# Fitting a minibinder to a PIN family toxin

The starting design is a helical minibinder of 67 residues that lies across a mostly helical face of its target, the PIN family toxin of a toxin-antitoxin system from a Chlorobiales bacterium.

Target sequence: MKNYQIVVDTNVVISGVRSKDGASALLLERIGQANFTLNISIQLFLEYEEKLHEKTNLEKDEIEKLLAFIFGHATIYESVTRRRPLLSDADDEMIAELALEAKCDAIVTYNKRHFKEIEKFGIEVLNAKECLQQIGVIT

Starting binder: MSLLEKIAPVFPEFVSLILNASPEDFDEKLKELVSEYPDQFTDEETTEIRRLFKRLFQERQDRRRRR

A model of the two together, with the target as the first chain:
Amino acid sequence: MKNYQIVVDTNVVISGVRSKDGASALLLERIGQANFTLNISIQLFLEYEEKLHEKTNLEKDEIEKLLAFIFGHATIYESVTRRRPLLSDADDEMIAELALEAKCDAIVTYNKRHFKEIEKFGIEVLNAKECLQQIGVIT
Amino acid sequence: MSLLEKIAPVFPEFVSLILNASPEDFDEKLKELVSEYPDQFTDEETTEIRRLFKRLFQERQDRRRRR
């Protein structure tokens, strides 16, 4: 049986670091444990690094540990097929193209309206709580 | 067993190298790191590890230059 396949938008990672008791934090803690698989591209990994430095108070070694944890448990895509733009924002487009390449079940984001055009491809657009409900971690 | 599963015990070292090495030192330090595990990886796997992490390092340098 294939695990639930997701791509996690950077704002969910940042939220999980900044609010330890929330759904985003729980989702991050469950990477490698729950009934889902995280998919990342090289560009998304580098965006995570950049935004963790810019938007959180994590120390350099804490960012390194988090990135190593994510990288070691995710399916990595070195190249993602470039497509005609589906979305207006390049960072959102990167996430959408990855989700299509990986044939993901969902994109997990707090900017759901930015990804509305992707739903027609059978990809759900969920926040972290909805994702946790979908995979049975919470009710 | 995927290549990523085989290198998982050393990911922290590879990530630290990517985030901290200078462009001048990266290739040599990557070779040195991979050589510390001579019986763990085939020559083909070693080539793929070096390609993956060179690609990641290069993309990081490119992103930092645009900022």
């Amino acid at each position: 049986m294939k695990n639930y396949q997701i791509v996690v938008d950077t704002n969910v990672v940042i939220s999980g670091v900044r609010s330890k008791d929330g759904a985003s934090a729980l989702l991050l803690e469950r990477i490698g444990q729950a009934n889902f698989t995280l998919n990342i591209s090289i560009q998304l990994f580098l965006e995570y690094e950049e935004k963790l430095h810019e938007k959180t108070n994590l120390e350099k070694d804490e960012i390194e540990k988090l990135l190593a944890f994510i990288f070691g448990h995710a399916t990595i895509y070195e190249s993602v097929t470039r497509r005609r733009p589906l979305l207006s924002d390049a960072d959102d487009e990167m996430i959408a193209e990855l989700a299509l390449e990986a044939k993901c079940d969902a994109i997990v984001t707090y900017n759901k309206r930015h990804f509305k055009e992707i739903e027609k491809f059978g990809i759900e657009v969920l926040n972290a709580k909805e994702c946790l409900q979908q995979i049975g971690v919470i009710t | 067993m995927s290549l990523l599963e085989k290198i998982a015990p050393v990911f922290p070292e590879f990530v630290s190298l990517i985030l901290n090495a200078s462009p001048e030192d990266f290739d040599e330090k990557l070779k040195e790191l991979v050589s510390e595990y001579p019986d763990q990886f085939t020559d083909e796997e070693t080539t793929e590890i070096r390609r993956l992490f060179k690609r990641l390092f290069q993309e990081r340098q490119d992103r930092r230059r645009r900022r």

The binder's second and fourth helices make most of the contacts. In the middle, its Leu56 rests on a hydrophobic patch formed by the target's Ile42, Phe45, Leu46 and Phe71. Around this patch, binder arginines form salt bridges with the target's Glu49, Glu50, Glu54 and Glu78.

Nothing here is measured: every structure and every effect on binding is a computed prediction. Each mutant is built on the best design so far, the incumbent, and compared with it.

## 1. Proline 12 to valine

Changing proline 12 to valine makes predicted binding weaker. Pro12, in the binder's second helix, only grazes the target's Ala68, and the mutant cannot be placed reliably on the target. So small a contact explains little, though proline's rigid ring may help shape the binder's backbone.

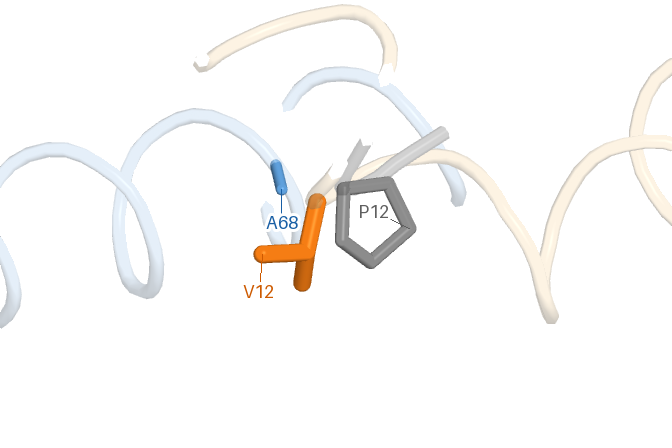
Proline 12 to valine beside target Ala68, with the old side chain in gray, the new one in orange and the target in blue. These views use one predicted model apiece and draw its polar contacts as dashes; the text goes by what most predictions agree on, which may be fewer bonds.

## 2. Leucine 19 to alanine and glutamate 59 to lysine

With leucine 19 changed to alanine and glutamate 59 to lysine, binding is expected to be greatly reduced. The binder's Leu19 lies against target Glu49 and Glu64, while its Glu59 touches target Ile42 and hydrogen-bonds to Gln43. The mutant has no dependable modelled position. One replacement removes bulk and the other reverses a charge, and either could be responsible.

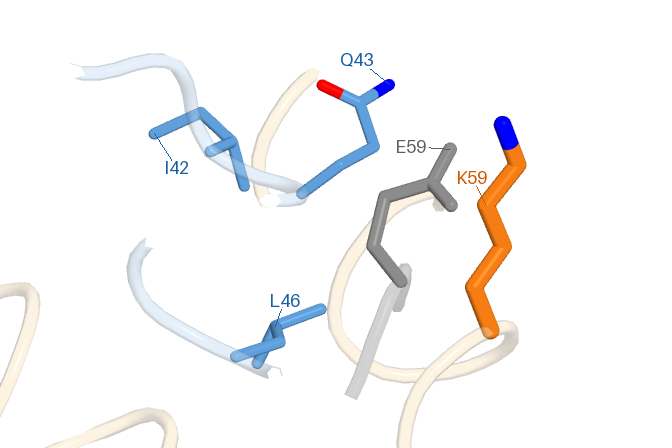
Glutamate 59 to lysine, with target Ile42, Gln43 and Leu46.

## 3. Phenylalanine 11 to methionine

Following the change of phenylalanine 11 to methionine, predicted binding is greatly enhanced. Phe11, in the binder's second helix, covers target Phe71 and Gly72. Methionine keeps both and adds Ala68. Elsewhere, binder Ala8 now meets target Gly72, and binder Val15 meets target Phe45. A flexible chain probably follows this surface better than a rigid ring, letting its neighbors settle in. This mutant becomes the incumbent.

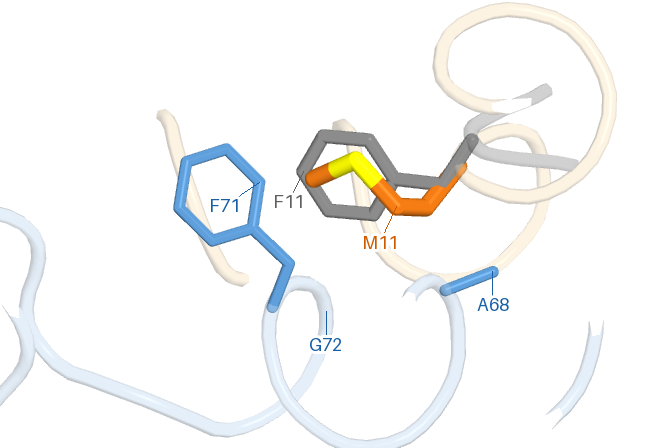
Phenylalanine 11 to methionine, with target Ala68, Phe71 and Gly72.

## 4. Alanine 8 to arginine

Changing alanine 8 to arginine makes modelled binding stronger. From the binder's first helix, alanine touches only target Gly72. Arginine keeps that contact, hydrogen-bonds to the glycine's backbone and lies against target His73, so its reach and polar tip are plausible reasons for the gain. Binder Leu4 also shifts from target Ile76 to Gly72, and binder Leu52 picks up target Ile42. Arg8 is carried forward with Met11.

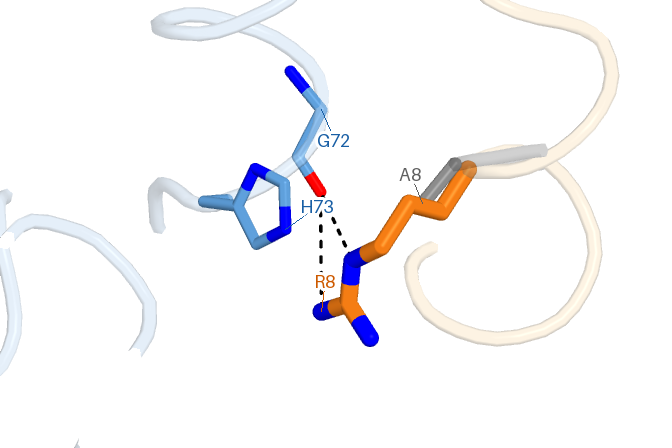
Alanine 8 to arginine, with target Gly72 and His73.

## 5. Phenylalanine 53 to tyrosine

With phenylalanine 53 changed to tyrosine, binding is expected to fall sharply. Phe53, in the binder's fourth helix, sits against target Phe71, whereas tyrosine finds no lasting partner. Binder Leu56 loses the same target ring, among other shifts. The added hydroxyl may be hard to accommodate in such hydrophobic surroundings.

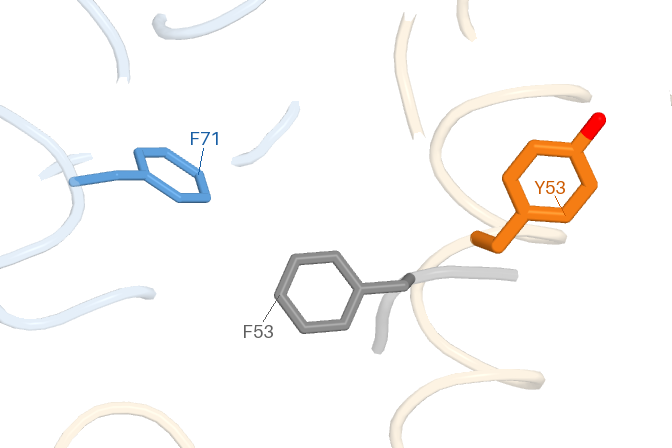
Phenylalanine 53 to tyrosine beside target Phe71.

## 6. Arginine 51 to lysine

After arginine 51 is changed to lysine, computed binding is much reduced. The salt bridge from this fourth-helix position to target Glu78 disappears, and binder Leu52, Leu56 and Arg60 each lose a packing contact. Positive charge alone seems insufficient: the site may need arginine's longer reach and broad, hydrogen-bonding head.

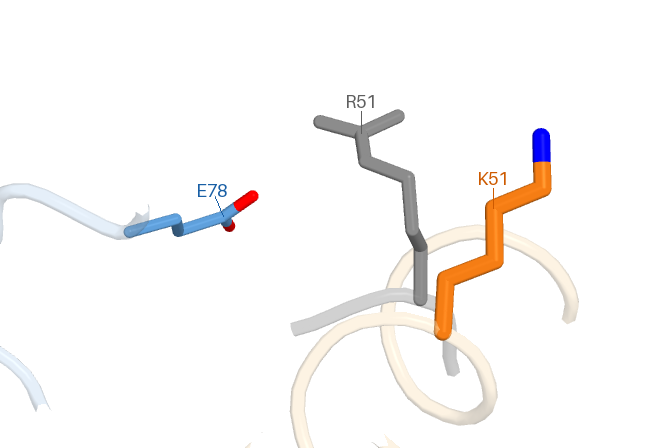
Arginine 51 to lysine beside target Glu78.

## 7. Arginine 55 to lysine

Changing arginine 55 to lysine makes no appreciable difference to predicted binding. Both side chains touch target Ile42 from the fourth helix. Lysine adds packing and a backbone hydrogen bond with target Glu78, while binder Leu52 slips off target Ile42. These changes may cancel out, and the incumbent keeps Arg55.

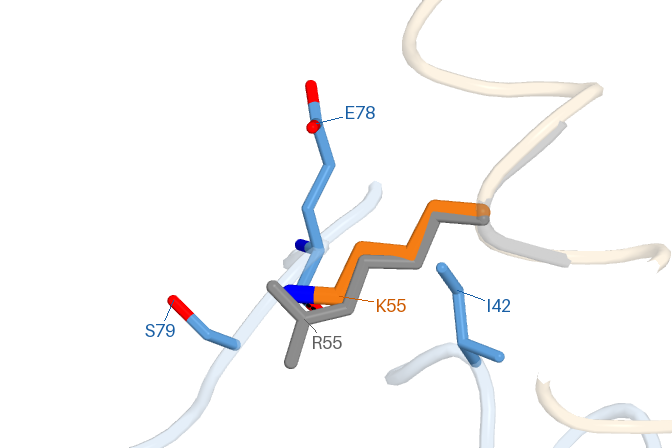
Arginine 55 to lysine, with target Ile42, Glu78 and Ser79.

## 8. Glutamate 59 to asparagine

With glutamate 59 changed to asparagine, modelled binding is far weaker. This fourth-helix position still touches target Ile42, but its hydrogen bond to target Gln43 is gone. Asparagine is uncharged and one carbon shorter, which probably leaves it unable to hold that partner.

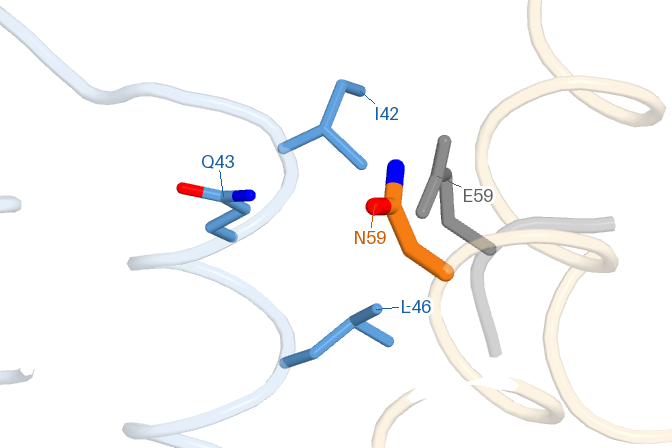
Glutamate 59 to asparagine, with target Ile42, Gln43 and Leu46.

## 9. Arginine 67 to glutamine

Following the change of arginine 67 to glutamine, predicted binding drops steeply. In the incumbent, this last binder residue only brushes target Glu50, and glutamine actually gains a hydrogen bond to it, so the local contacts do not explain the result. Losing a positive charge near an acidic surface may matter, as may distant shifts such as binder Leu56 leaving target Phe71.

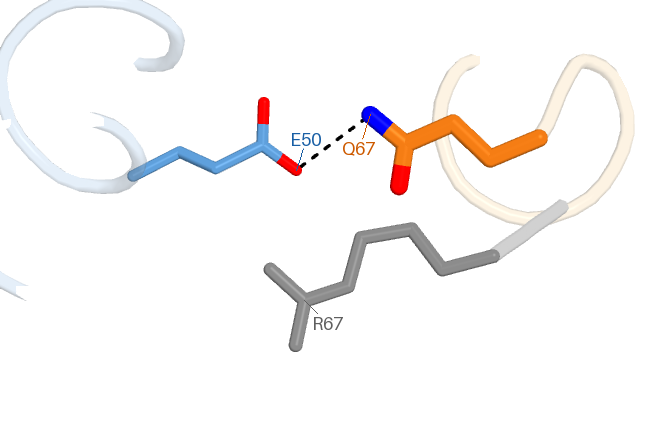
Arginine 67 to glutamine beside target Glu50.

## 10. Arginine 63 to isoleucine

Changing arginine 63 to isoleucine makes computed binding much weaker. Arg63, in the binder's fourth helix, does three jobs on the target: it hydrogen-bonds to Gln43, leans on Leu46 and forms a salt bridge with Glu50. The mutant yields no trustworthy complex, plausibly because isoleucine can supply neither polar interaction.

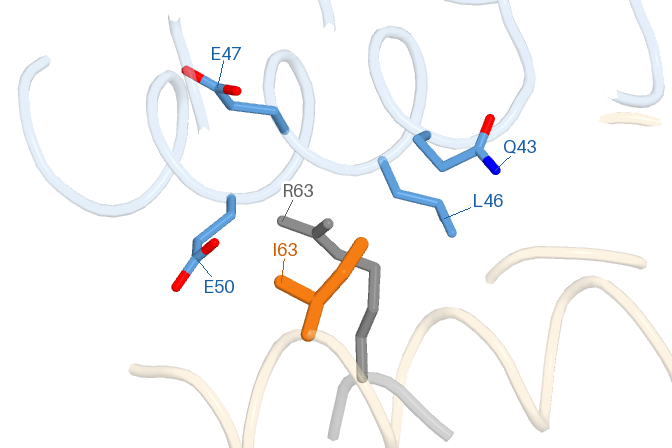
Arginine 63 to isoleucine, with target Gln43, Leu46, Glu47 and Glu50.

## 11. Asparagine 20 to isoleucine

With asparagine 20 changed to isoleucine, binding is expected to be far poorer. Asn20, in the binder's second helix, hydrogen-bonds to target Lys60 and Glu64, and where the mutant sits is uncertain. An amide can accept a hydrogen bond from lysine while donating one to glutamate, which probably explains why a hydrocarbon is no substitute.

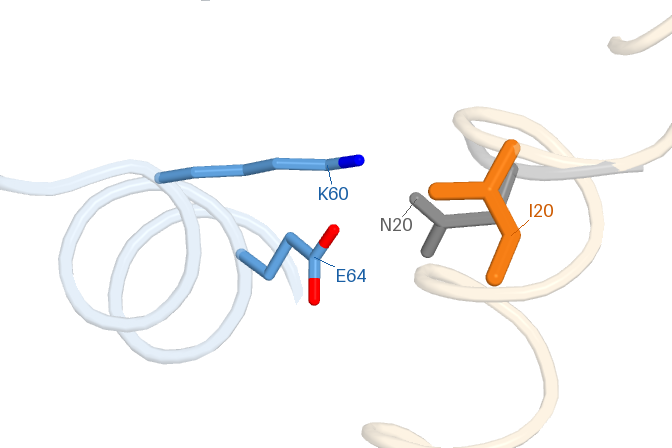
Asparagine 20 to isoleucine, with target Lys60 and Glu64.

## 12. Leucine 19 to tyrosine

After leucine 19 is changed to tyrosine, predicted binding is reduced. Tyrosine keeps this second-helix position's contacts with target Glu49 and Glu64 and extends to Leu67. However, binder Val15 trades target Phe45 for Glu64, and binder Leu52 loses target Ile42. Fitting the ring and its hydroxyl may cost more than the new contact returns.

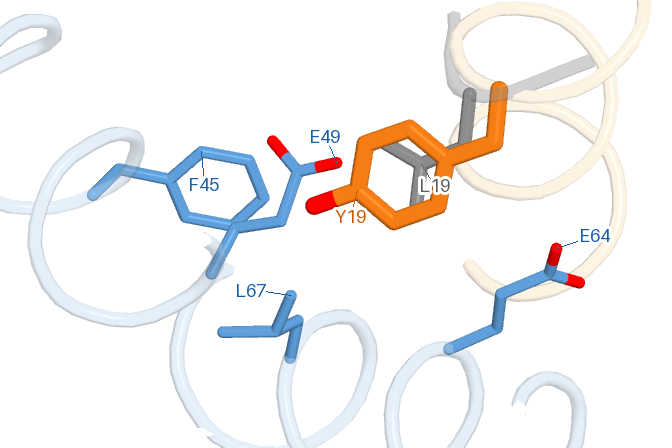
Leucine 19 to tyrosine, with target Phe45, Glu49, Glu64 and Leu67.

## 13. Valine 15 to methionine

Changing valine 15 to methionine makes modelled binding far weaker. From the second helix, valine touches target Phe45 and Ala68, and methionine adds Leu67 and Phe71. Yet binder Arg8 loses its packing against target Gly72 and His73, and binder Pro12 leaves target Ala68. The longer chain may act as a wedge, gaining contacts at its neighbors' expense.

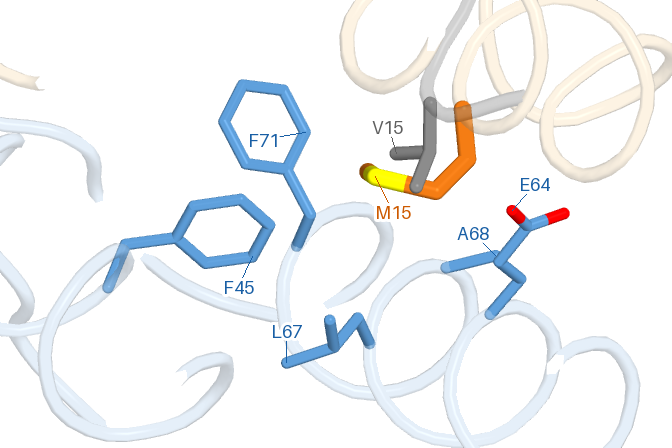
Valine 15 to methionine, with target Phe45, Glu64, Leu67, Ala68 and Phe71.

## 14. Leucine 52 to methionine

With leucine 52 changed to methionine, binding is predicted to be greatly reduced. Leu52, in the binder's fourth helix, spans target Ile42, Ile76 and Glu78, and methionine misses Ile76. Leucine's branched shape may fit better, although one lost contact is a thin explanation for so large a drop.

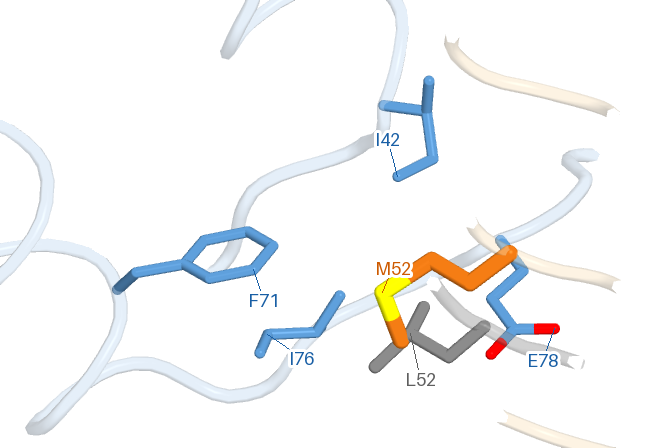
Leucine 52 to methionine, with target Ile42, Phe71, Ile76 and Glu78.

## 15. Leucine 19 to glutamine

Following the change of leucine 19 to glutamine, computed binding is much weaker. Glutamine retains leucine's contacts with target Glu49 and Glu64 and adds a hydrogen bond to Glu49, while binder Leu52 loses target Ile42 and Ile76. The new bond may not repay the cost of stripping water from a polar side chain.

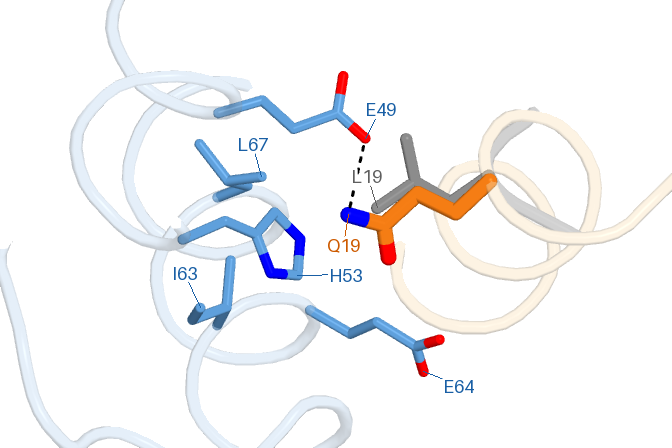
Leucine 19 to glutamine, with target Glu49, His53, Ile63, Glu64 and Leu67.

## 16. Proline 12 to threonine and leucine 19 to phenylalanine

Changing proline 12 to threonine and leucine 19 to phenylalanine makes predicted binding stronger. Where the incumbent's proline rests on target Ala68, threonine only skims Lys65 and Ala68. Phenylalanine keeps target Glu49 and Glu64 and reaches the hydrophobic Phe45 and Leu67. Hydrogen bonds also appear from binder Ser16 to target Glu64, and from binder Arg55 to target Ser79 and the Glu78 backbone, though binder Leu4, Arg8 and Val15 each lose a packing contact.

A ring without tyrosine's hydroxyl may suit this site, or removing proline may let the second helix adjust. Neither replacement is tested alone, and both enter the new incumbent.

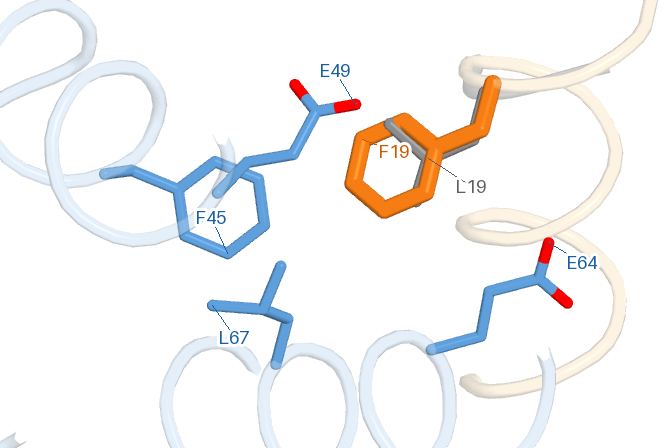
Leucine 19 to phenylalanine, with target Phe45, Glu49, Glu64 and Leu67.

## 17. Serine 16 to asparagine and leucine 52 to histidine

With serine 16 changed to asparagine and leucine 52 to histidine, binding is expected to be sharply reduced. Asparagine preserves serine's hydrogen bond from the second helix to target Glu64. Histidine stays against target Glu78 and hydrogen-bonds to it, but gives up leucine's contact with target Phe71. Lost hydrophobic packing is a plausible cause, though the two replacements cannot be separated.

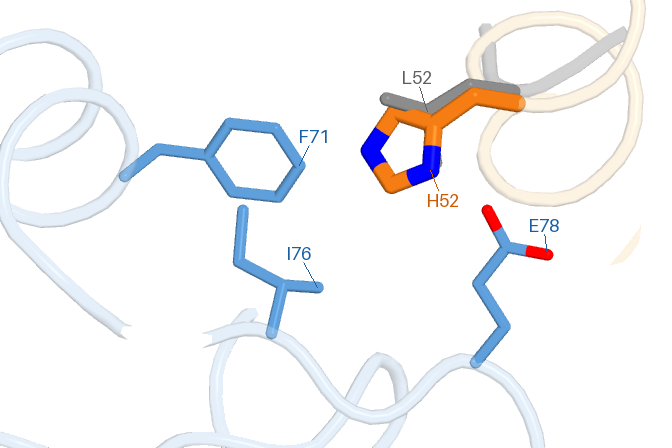
Leucine 52 to histidine, with target Phe71, Ile76 and Glu78.

## 18. Leucine 4 to aspartate and phenylalanine 19 to aspartate

After leucine 4 and phenylalanine 19 are both changed to aspartate, predicted binding is greatly reduced. The incumbent's Leu4 touches target Phe71, and its Phe19 lies among target Phe45, Glu49, Glu64 and Leu67. No convincing arrangement emerges for the mutant. Either replacement could be responsible, since both remove hydrophobic surface and the second would also put a negative charge beside two glutamates.

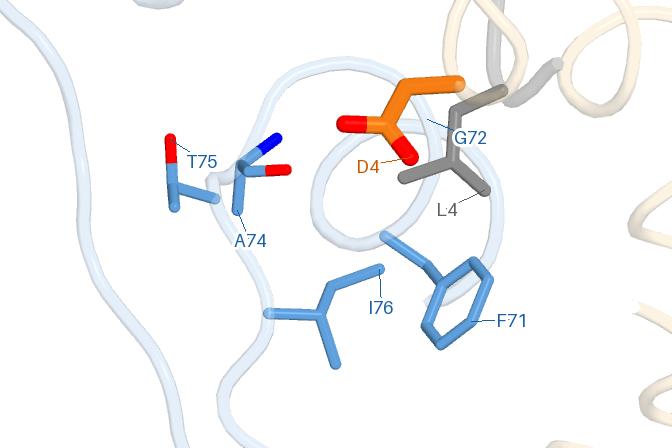
Leucine 4 to aspartate, with target Phe71, Gly72, Ala74, Thr75 and Ile76.

## What this target wants from a binder

The best design overall is mutant 16, predicted to bind far more strongly than the start through a confidently modelled interface. It combines alanine 8 to arginine, phenylalanine 11 to methionine, proline 12 to threonine and leucine 19 to phenylalanine.

Final binder: MSLLEKIRPVMTEFVSLIFNASPEDFDEKLKELVSEYPDQFTDEETTEIRRLFKRLFQERQDRRRRR

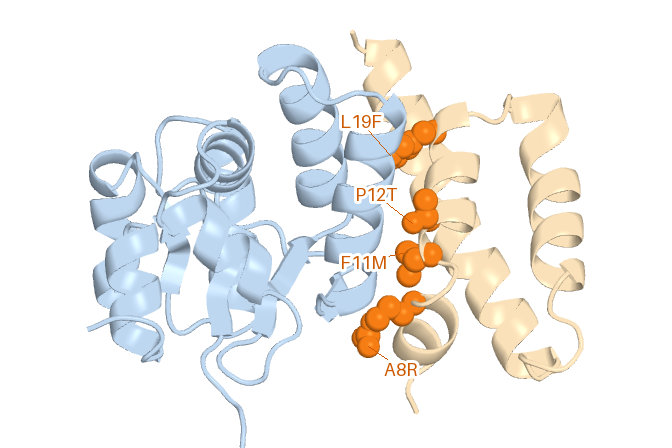
The final complex, with the target in pale blue, the binder in pale orange and the side chains that differ from the start as orange spheres.

The predictions favor a closely fitted hydrophobic center, with binder Met11, Leu52, Phe53 and Leu56 gathered around target Phe71 and a compact valine at binder position 15. At binder position 19 they favor a sizeable nonpolar side chain: leucine, or phenylalanine in company with Thr12.

Around that center, they favor polar side chains that reach specific partners. Binder Arg8 meets the target's Gly72 backbone and His73, and binder Asn20 bridges target Lys60 and Glu64. Binder Glu59 holds target Gln43, while arginines at binder positions 51, 60, 63 and 67 face the target's glutamates. Binder position 55 accepts either arginine or lysine.

The predictions argue against adding polar groups to the center, lengthening the side chain at position 15, or shortening those at 51, 59, 63 and 67. An extra contact is no guarantee of better predicted binding, especially when other parts of the interface loosen as it forms.